A tryptophan on a β-strand of the target offered the largest aromatic side chain in this binding site, which also took in a helix and neighbouring loops. The target was the IS66 family insertion sequence element accessory protein TnpB from Steroidobacter, possibly a single domain of it, and the binder was a nanobody. Every structure and every effect on binding described here came from computation, not experiment.

Target sequence: MMRPGAEVAVYLCVAPVDGRKQAASLALLVEQSLGRNVFEPALYVFTTRRRDRVRILYWERNGLCLWSKRLEQQQFIWPRSAPGETVTMNGRTLNALLDGFDVFSQGHRELEIRRVG

Starting nanobody: QVQLQESGGGLVEAGGSLRLSCLGSGLSESYLLVGWFRQAPGKEREFVASIVLSKGTTNYADSVKGRFTISRDNAKNTVYLQMSSLKPEDTAVYYCAGLKKDGTMVWGQGTQVTVSS

A model of the two together, with the target as the first chain:
């Protein structure tokens, strides 16, 4: 996946997920834990405890795809942890998150998005 | 060799019902998820319904919610799709597919469903 379209539905899993889980295990997590259909046209976004890696699971025609990005010396800015929560966003916001911006700041819409990576 | 075999397709009048079956040797032990998909002439294959074989968690496409029910009988290695209130728009080849632990999908050969007006 080069860049998600600006309007694609994105569901970000707030709790970190073990980086050893592969596409099938993540698909089960989507179906069982997030209560969502992995086969719908949406992106499911995960991070690890170190928050230096983002993985995106999505269905593409006849199979599952798993895309991954890792930062060498920095972390992705992730929302504060709450068990079982997802954050809904679109591809435009996801692209900003993937560029290292803080898209979850509260209280100030004018806060500058900090780039990491 | 085909590992999944669909049956139960046919011709039915609008408003009618059909029950599709997906049989596979060792299905409950081999697959994590089983889904039904359909493809109408000239259209892309689309998701219909899925079931997690261990817990029975189900998901449905919006177009079939309330009309179709997916279920499983693990002892018989069979997944069912009960279709009710059928519409001409439901006319398609219906495929079952299983998601294996390694993330690959195994597809059946398909069964034709034709809903006449």
């Amino acid at each position: 996946m080069m860049r998600p379209g600006a309007e694609v539905a994105v569901y970000l899993c707030v709790a970190p997920v073990d980086g050893r889980k592969q596409a099938a295990s993540l698909a089960l997590l989507v179906e069982q834990s997030l209560g969502r259909n992995v086969f719908e046209p949406a992106l499911y976004v995960f991070t690890t405890r170190r928050r230096d890696r983002v993985r995106i699971l999505y269905w593409e025609r006849n199979g599952l795809c798993l895309w991954s990005k890792r930062l060498e010396q920095q972390q992705f800015i992730w929302p504060r942890s709450a068990p079982g929560e997802t954050v809904t966003m679109n591809g435009r916001t996801l692209n900003a998150l993937l560029d290292g911006f803080d898209v979850f700041s509260q209280g100030h819409r004018e806060l500058e998005i900090r780039r990491v990576g | 060799q085909v590992q999944l075999q669909e049956s139960g397709g046919g011709l039915v009048e609008a408003g009618g019902s059909l029950r599709l079956s997906c049989l596979g040797s060792g299905l409950s032990e081999s697959y994590l998820l089983v889904g039904w998909f359909r493809q109408a002439p000239g259209k892309e294959r689309e998701f219909v319904a899925s079931i997690v074989l261990s817990k029975g968690t189900t998901n449905y496409a919006d177009s079939v919610k309330g009309r179709f029910t997916i279920s499983r009988d693990n002892a018989k290695n069979t997944v069912y799709l009960q279709m009710s209130s059928l519409k001409p728009e439901d006319t398609a080849v219906y495929y079952c597919a299983g998601l294996k632990k390694d993330g690959t999908m195994v597809w059946g050969q398909g069964t034709q469903v034709t809903v006449s007006s």

Residues are numbered sequentially along each chain, not by an antibody scheme. That tryptophan was target W59, and in the starting model it was covered by binder F37, M105 and W107. Binder F37, F47 and S50 surrounded F39 in a target loop. The nanobody's variable loops, CDR1 to CDR3, met the target helix at A24, L28, E31 and Q32, and binder N59 hydrogen-bonded to E31. Each mutant was built on the running best and compared with it.

## Mutant 1: L32->V and T57->I

As far as binding the target went, L32->V in CDR1 together with T57->I in CDR2 was predicted to be beneficial. Binder L32 had rested against target A24 and L28, and the shorter valine kept only L28. Binder T57 had merely grazed target E31 and Q32, whereas isoleucine settled against Q32.

Glutamine has a polar tip but a hydrocarbon stem, so a nonpolar neighbour can plausibly bury part of it. Because the mutations came together, neither could be given the credit. Both were carried forward.

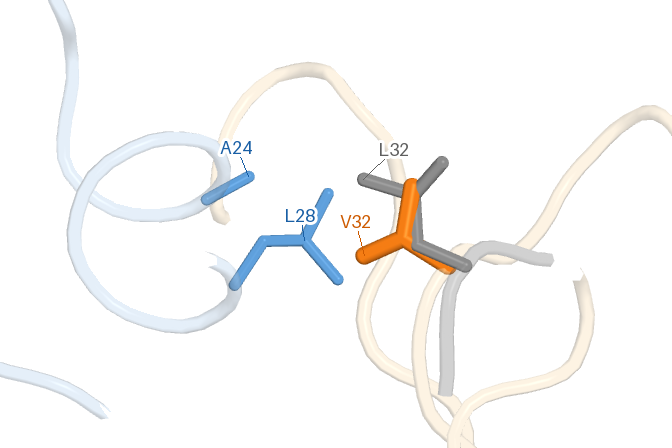
L32->V near target A24 and L28, with the old side chain in gray, the new one in orange and target residues in blue. In every panel, a dashed line is a polar contact in that particular model; a bond that most other predictions lack is treated as absent in the text.

## Mutant 2: K100->S

Binding-wise, the K100->S mutant in CDR3 was predicted to be improved. Lysine and serine alike only brushed target A24, so the contacts did not explain the gain. A small side chain may simply have been easier to accommodate in this loop than a long, charged one. S100 joined the running best.

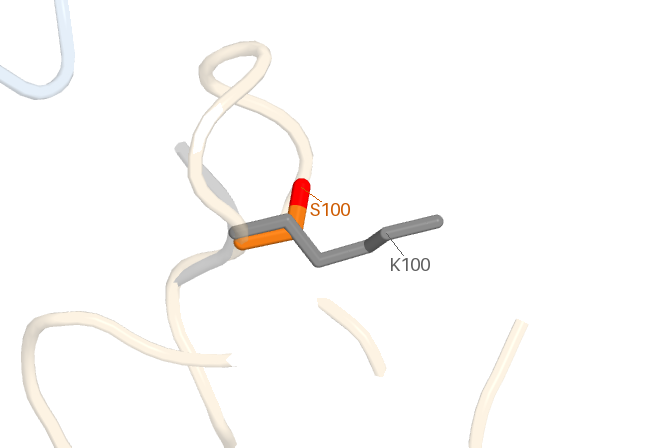
K100->S, with no target residue close enough to be drawn.

## Mutant 3: S54->V and I57->L

With S54->V and I57->L, both in CDR2, predicted affinity was similar to that of the running best. Binder S54 had lightly touched target Q32, and valine found no lasting partner. Leucine at 57 lay against Q32 as isoleucine had, while binder V52 lost its contact with that glutamine.

Exchanging one aliphatic isomer for another preserved the chemistry at 57, which may be why little changed, although opposing effects could have cancelled. Neither mutation was kept.

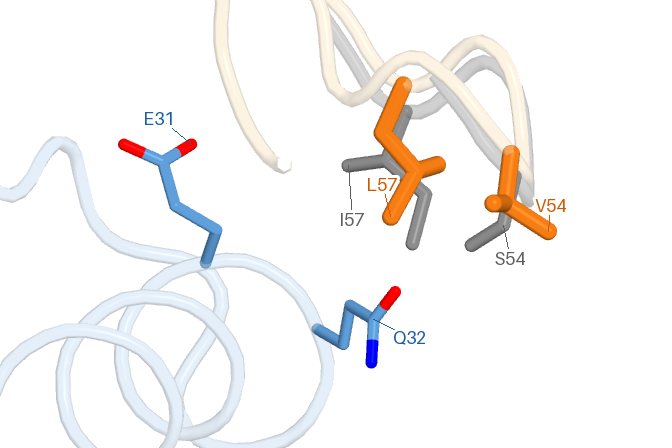
I57->L and S54->V, shown with target E31 and Q32.

## Mutant 4: L99->N

For binding the target, L99->N in CDR3 was predicted to be strongly detrimental. Binder L99 had nestled against L64 on a target strand, but with asparagine the nanobody could not be placed reliably, so there were no new contacts to read.

Asparagine is not much smaller than leucine, but its amide needs hydrogen-bond partners that a leucine side chain cannot supply. The likely inference was that this spot required a hydrophobic residue. L99 stayed.

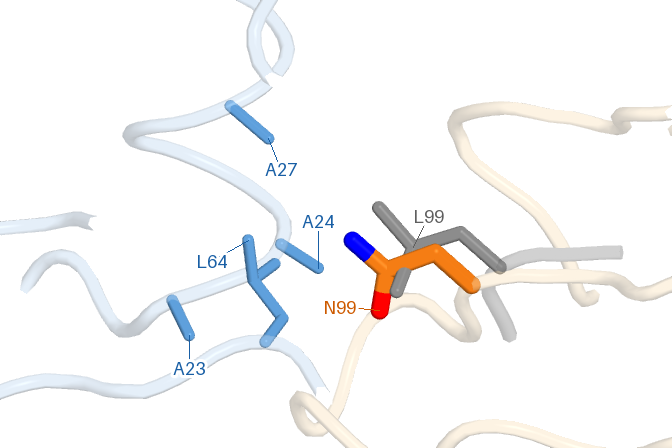
L99->N, shown with target A23, A24, A27 and L64.

## Mutant 5: G103->R

In terms of binding, the G103->R mutant in CDR3 was modelled as severely impaired. Glycine had only skimmed target A24, while arginine pressed against Q22 and A24. Elsewhere, binder M105 left target F39, and binder W107 lost a hydrogen bond to the backbone of target N62.

The long side chain probably crowded the start of the helix and displaced the neighbouring stretch of the nanobody. Touching more of the target at one position did not make a better interface overall, and the mutation was dropped.

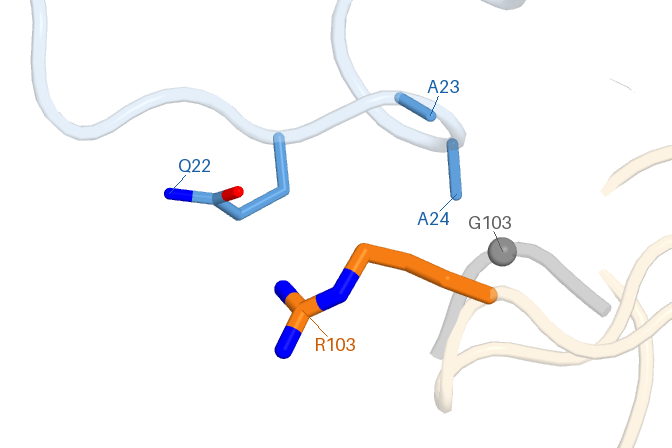
G103->R, shown with target Q22, A23 and A24.

## Mutant 6: Y31->V

The Y31->V mutant in CDR1 had a computed affinity close to that of the running best. Neither tyrosine nor valine made a consistent contact with the target, which probably explained why removing a whole aromatic ring mattered so little. A residue can lie in a CDR without belonging to the interface. Y31 was retained.

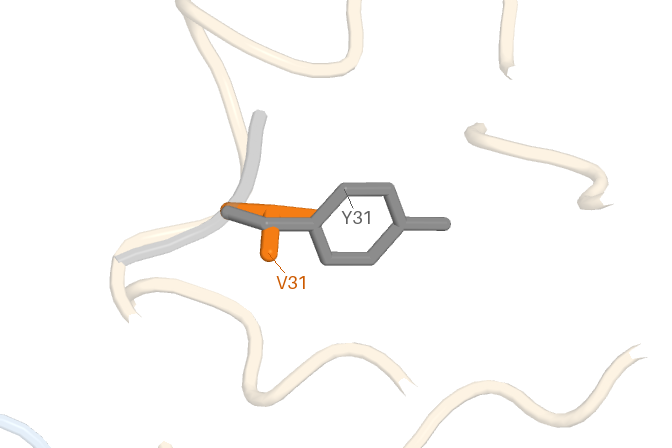
Y31->V, with no target residue near enough to appear.

## Mutant 7: V52->I

As far as binding went, V52->I in CDR2 was predicted to be detrimental. Valine had sat against target E31 and Q32, and isoleucine kept Q32 but exchanged E31 for L28. A salt bridge between binder framework residue E44 and target R61 also disappeared.

Reaching a leucine would ordinarily suit isoleucine, but the extra carbon may have nudged the nanobody enough to cost it elsewhere. The running best kept V52.

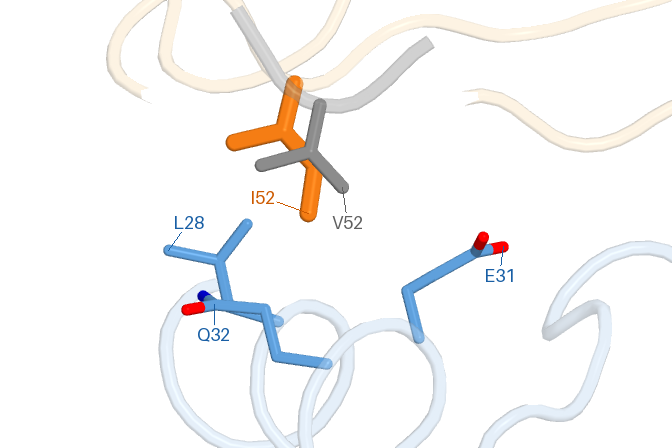
V52->I, shown with target L28, E31 and Q32.

## Mutant 8: L33->R

Binding-wise, the L33->R mutant in CDR1 was predicted to be greatly impaired. Leucine had leaned on target E31. Arginine formed a salt bridge with E31, hydrogen-bonded to target N37 and touched F39, but the nanobody moved to a different position. Binder V32 and L99 gained contact with E31, and E44 with target R61. Meanwhile binder V32 lost target L28, F47 lost N37 and V52 lost E31.

Arginine is a natural partner for glutamate, yet making room for it apparently disrupted the surrounding fit. Burying charged groups also means stripping away water, a cost that a salt bridge does not always repay. L33 remained.

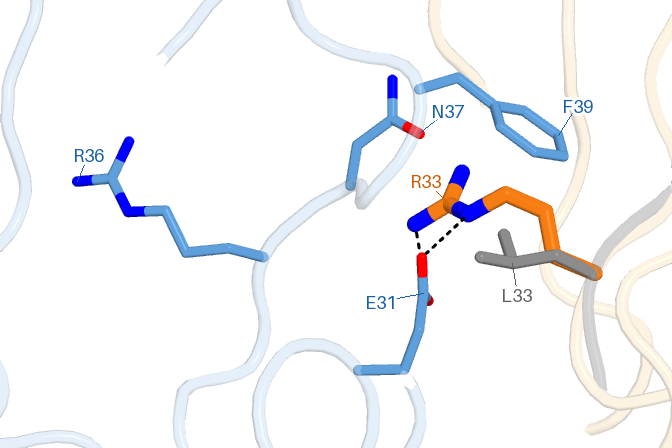
L33->R, with the old binder laid onto the new pose, shown with target E31, R36, N37 and F39.

## Mutant 9: V32->Y and L99->V

Combining V32->Y in CDR1 with L99->V in CDR3 gave a predicted affinity far below that of the running best. Binder V32 had contacted target L28, and binder L99 had contacted L64. The mutant yielded no trustworthy model of the complex.

Tyrosine may have been too large beside the helix, or valine too short to reach L64. Their effects could not be separated, and both were discarded.

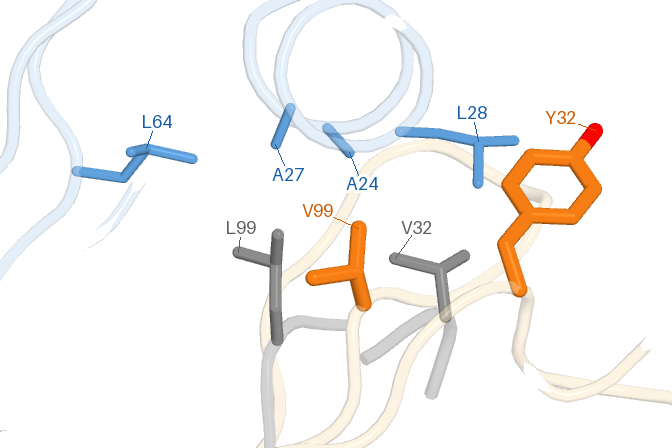
L99->V and V32->Y, shown with target A24, A27, L28 and L64.

## Mutant 10: G103->I

Where binding was concerned, G103->I in CDR3 was computed to be highly detrimental. In place of glycine's faint contact with target A24, isoleucine lay against both A23 and A24. Binder S50 gained a hydrogen bond to target E31 but left F39, while binder F37 lost target W59 and V52 lost E31.

Isoleucine against alanines is a reasonable chemical match, so size was the likelier problem. Like arginine, it seemed to act as a wedge that loosened contacts farther away. It was not kept.

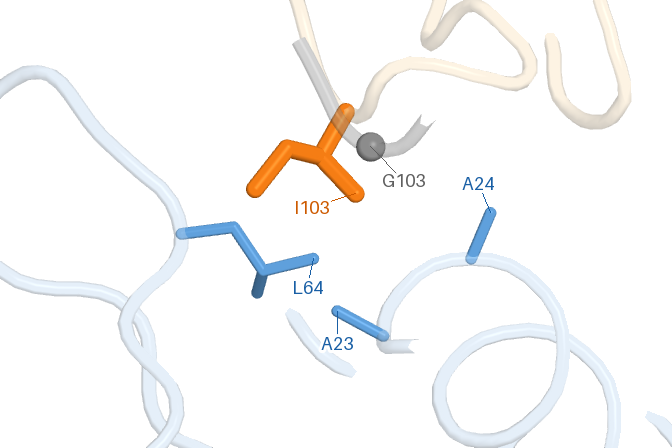
G103->I, shown with target A23, A24 and L64.

## Mutant 11: G103->S

For binding, the G103->S mutant was predicted to be improved. Where glycine had hardly met target A24, serine hydrogen-bonded to the backbone of A23 and A24 and rested against A23. Binder M105 lost target F39, as it had with arginine, so that contact appeared dispensable.

Backbone amides in the first turn of a helix lack their usual hydrogen-bond partners, and a serine hydroxyl is well suited to capping them. Serine probably supplied such a cap without the bulk of arginine or isoleucine. S103 entered the running best.

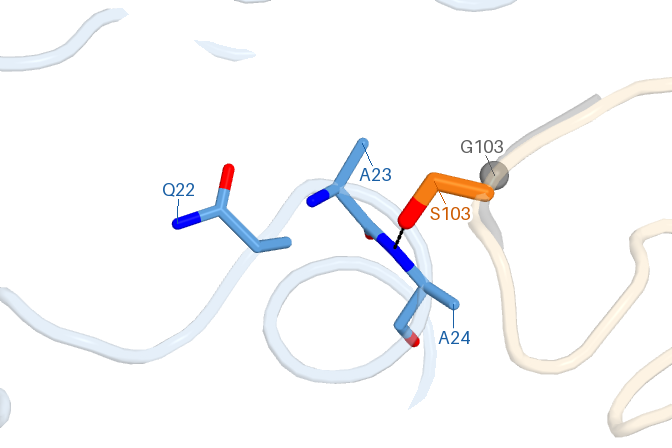
G103->S, shown with target Q22, A23 and A24.

## Mutant 12: S54->G

The expected affinity of the S54->G mutant in CDR2 was about level with that of the running best. Serine's marginal contact with target Q32 vanished, and glycine made no stable contact in its place. Together with the earlier valine, this suggested that the side chain at 54 contributed little. S54 was left in place.

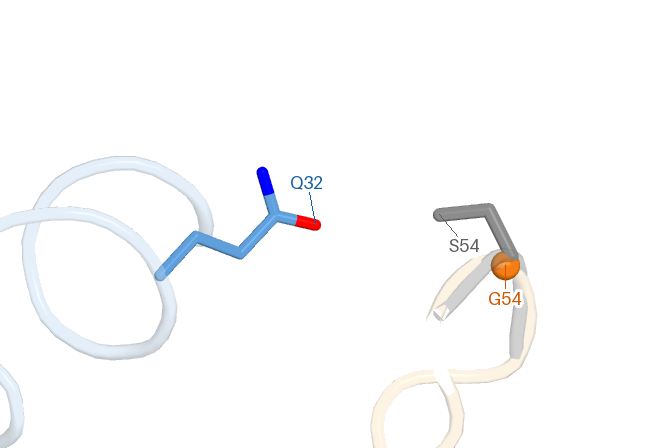
S54->G, shown with target Q32.

## Mutant 13: L33->Y and S100->G

As for binding the target, L33->Y in CDR1 with S100->G in CDR3 was predicted to be very detrimental. Tyrosine gave up leucine's contact with target E31 and lay against A27 and F39, while glycine grazed A24 just as serine had. Binder S50 traded target F39 for a hydrogen bond to E31, binder V52 moved from E31 to L28, and binder S103 lost its packing against A23.

The rearrangement suggested crowding by the ring, but this pair alone could not exclude an effect of glycine's flexibility. Neither mutation was carried forward.

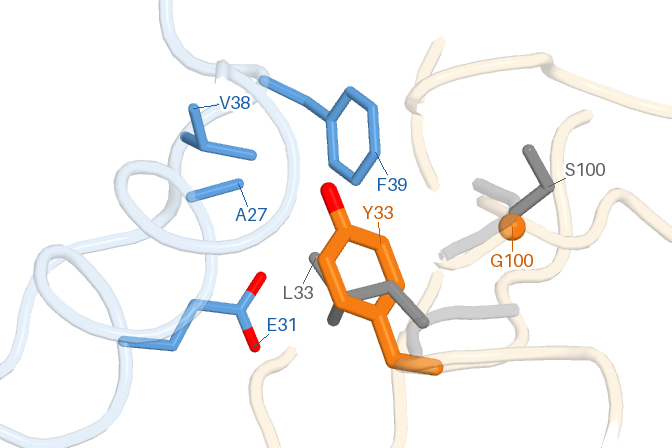
L33->Y and S100->G, shown with target A27, E31, V38 and F39.

## Mutant 14: L33->Y

Binding-wise, the mutant carrying only L33->Y was modelled as badly impaired. Leucine had contacted just target E31, whereas tyrosine touched A27, E31 and V38 and hydrogen-bonded to the backbone of A27. Binder V52 gained target L28, but binder W107 lost its hydrogen bond to the N62 backbone.

Tyrosine was thus enough to cause a large predicted loss without S100->G. Both tyrosine and arginine added contacts here and fared poorly, suggesting that the space suited nothing much larger or more polar than leucine. L33 was kept.

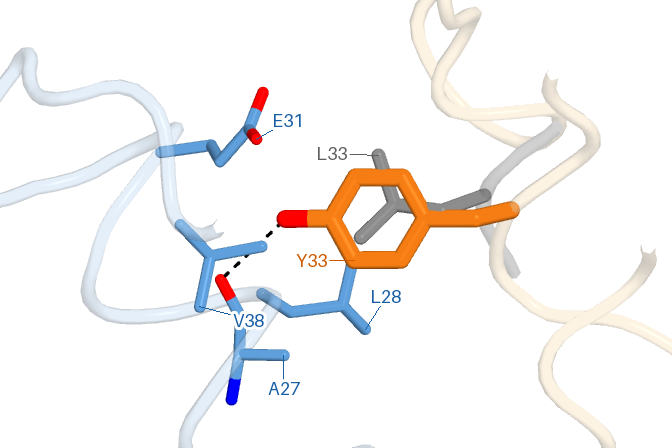
L33->Y, shown with target A27, L28, E31 and V38.

## Mutant 15: S100->T

With S100->T in CDR3, computed affinity was similar to that of the running best. Threonine, like serine, only skirted target A24. It keeps the hydroxyl and adds a single methyl group, for which there was apparently room but no useful partner. S100 stayed.

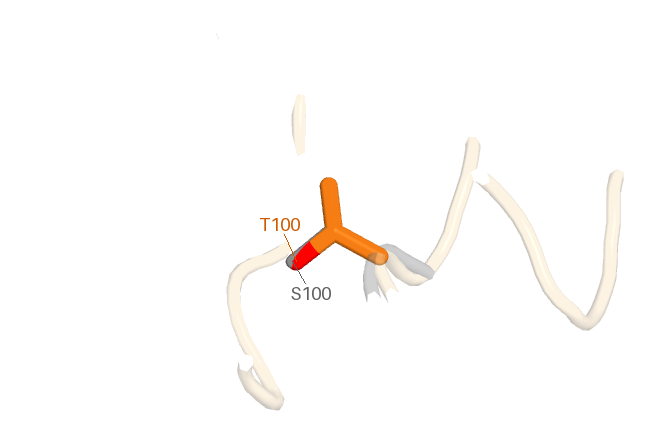
S100->T, with no target residue within drawing range.

## Mutant 16: S100->Y

As far as binding the target went, S100->Y was predicted to be detrimental. The ring made the same glancing contact with target A24 as serine, so the contacts offered no explanation. With serine ahead of both lysine and tyrosine, and level with threonine, the loop seemed to prefer a small residue here. The mutation was not kept.

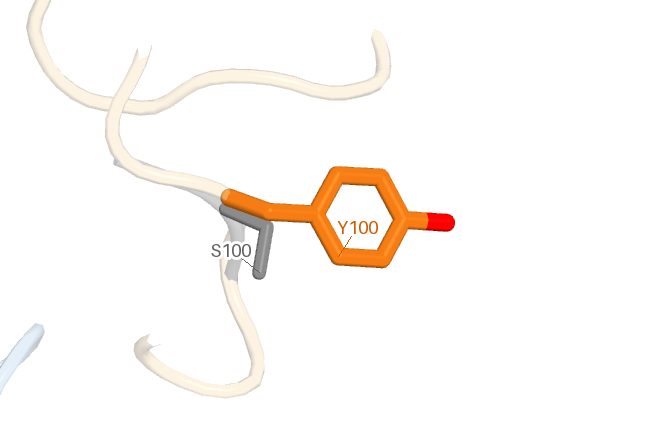
S100->Y, with no target residue close enough to show.

## The overall best design

The overall best was mutant 11, which carried L32->V, T57->I, K100->S and G103->S. Its predicted binding was far better than that of the starting nanobody, and its interface was modelled with confidence.

Final nanobody: QVQLQESGGGLVEAGGSLRLSCLGSGLSESYVLVGWFRQAPGKEREFVASIVLSKGITNYADSVKGRFTISRDNAKNTVYLQMSSLKPEDTAVYYCAGLSKDSTMVWGQGTQVTVSS

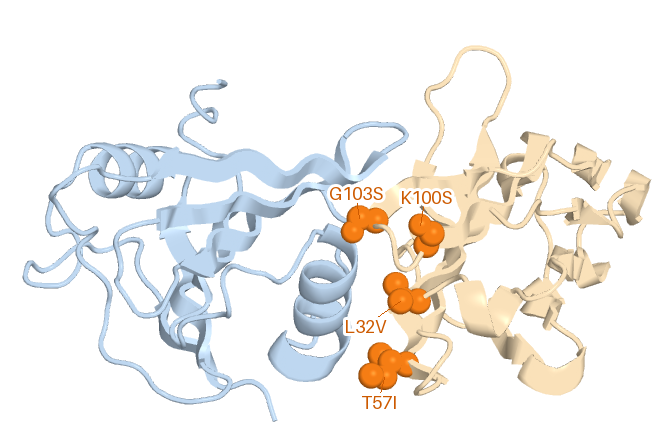
The whole final complex, with the target in pale blue, the binder in pale orange and the side chains that differ from the start as orange spheres.

## What this target wanted from a binder

The predictions favored moderately sized aliphatic side chains along the target helix: binder V32 against L28, L33 and V52 against E31, and I57 against Q32, with L99 meeting A24 and L64. They also favored serine at 103, bonded to the backbone of A23 and A24, and serine or threonine at 100. Binder positions 31 and 54 appeared tolerant.

The rest of the modelled interface was never mutated, so its preferences remained untested. Binder F37, F47 and S50 surrounded target F39, while F37, M105 and W107 covered W59. Binder K55 lay against Q32, N59 hydrogen-bonded to E31, and W107 to the backbone of N62.

The predictions argued against a polar replacement for L99, large residues at 33, 100 or 103, and even a slight enlargement of V52. They favored side chains that fitted the available space over larger ones that gained local contacts while disturbing the rest of the interface.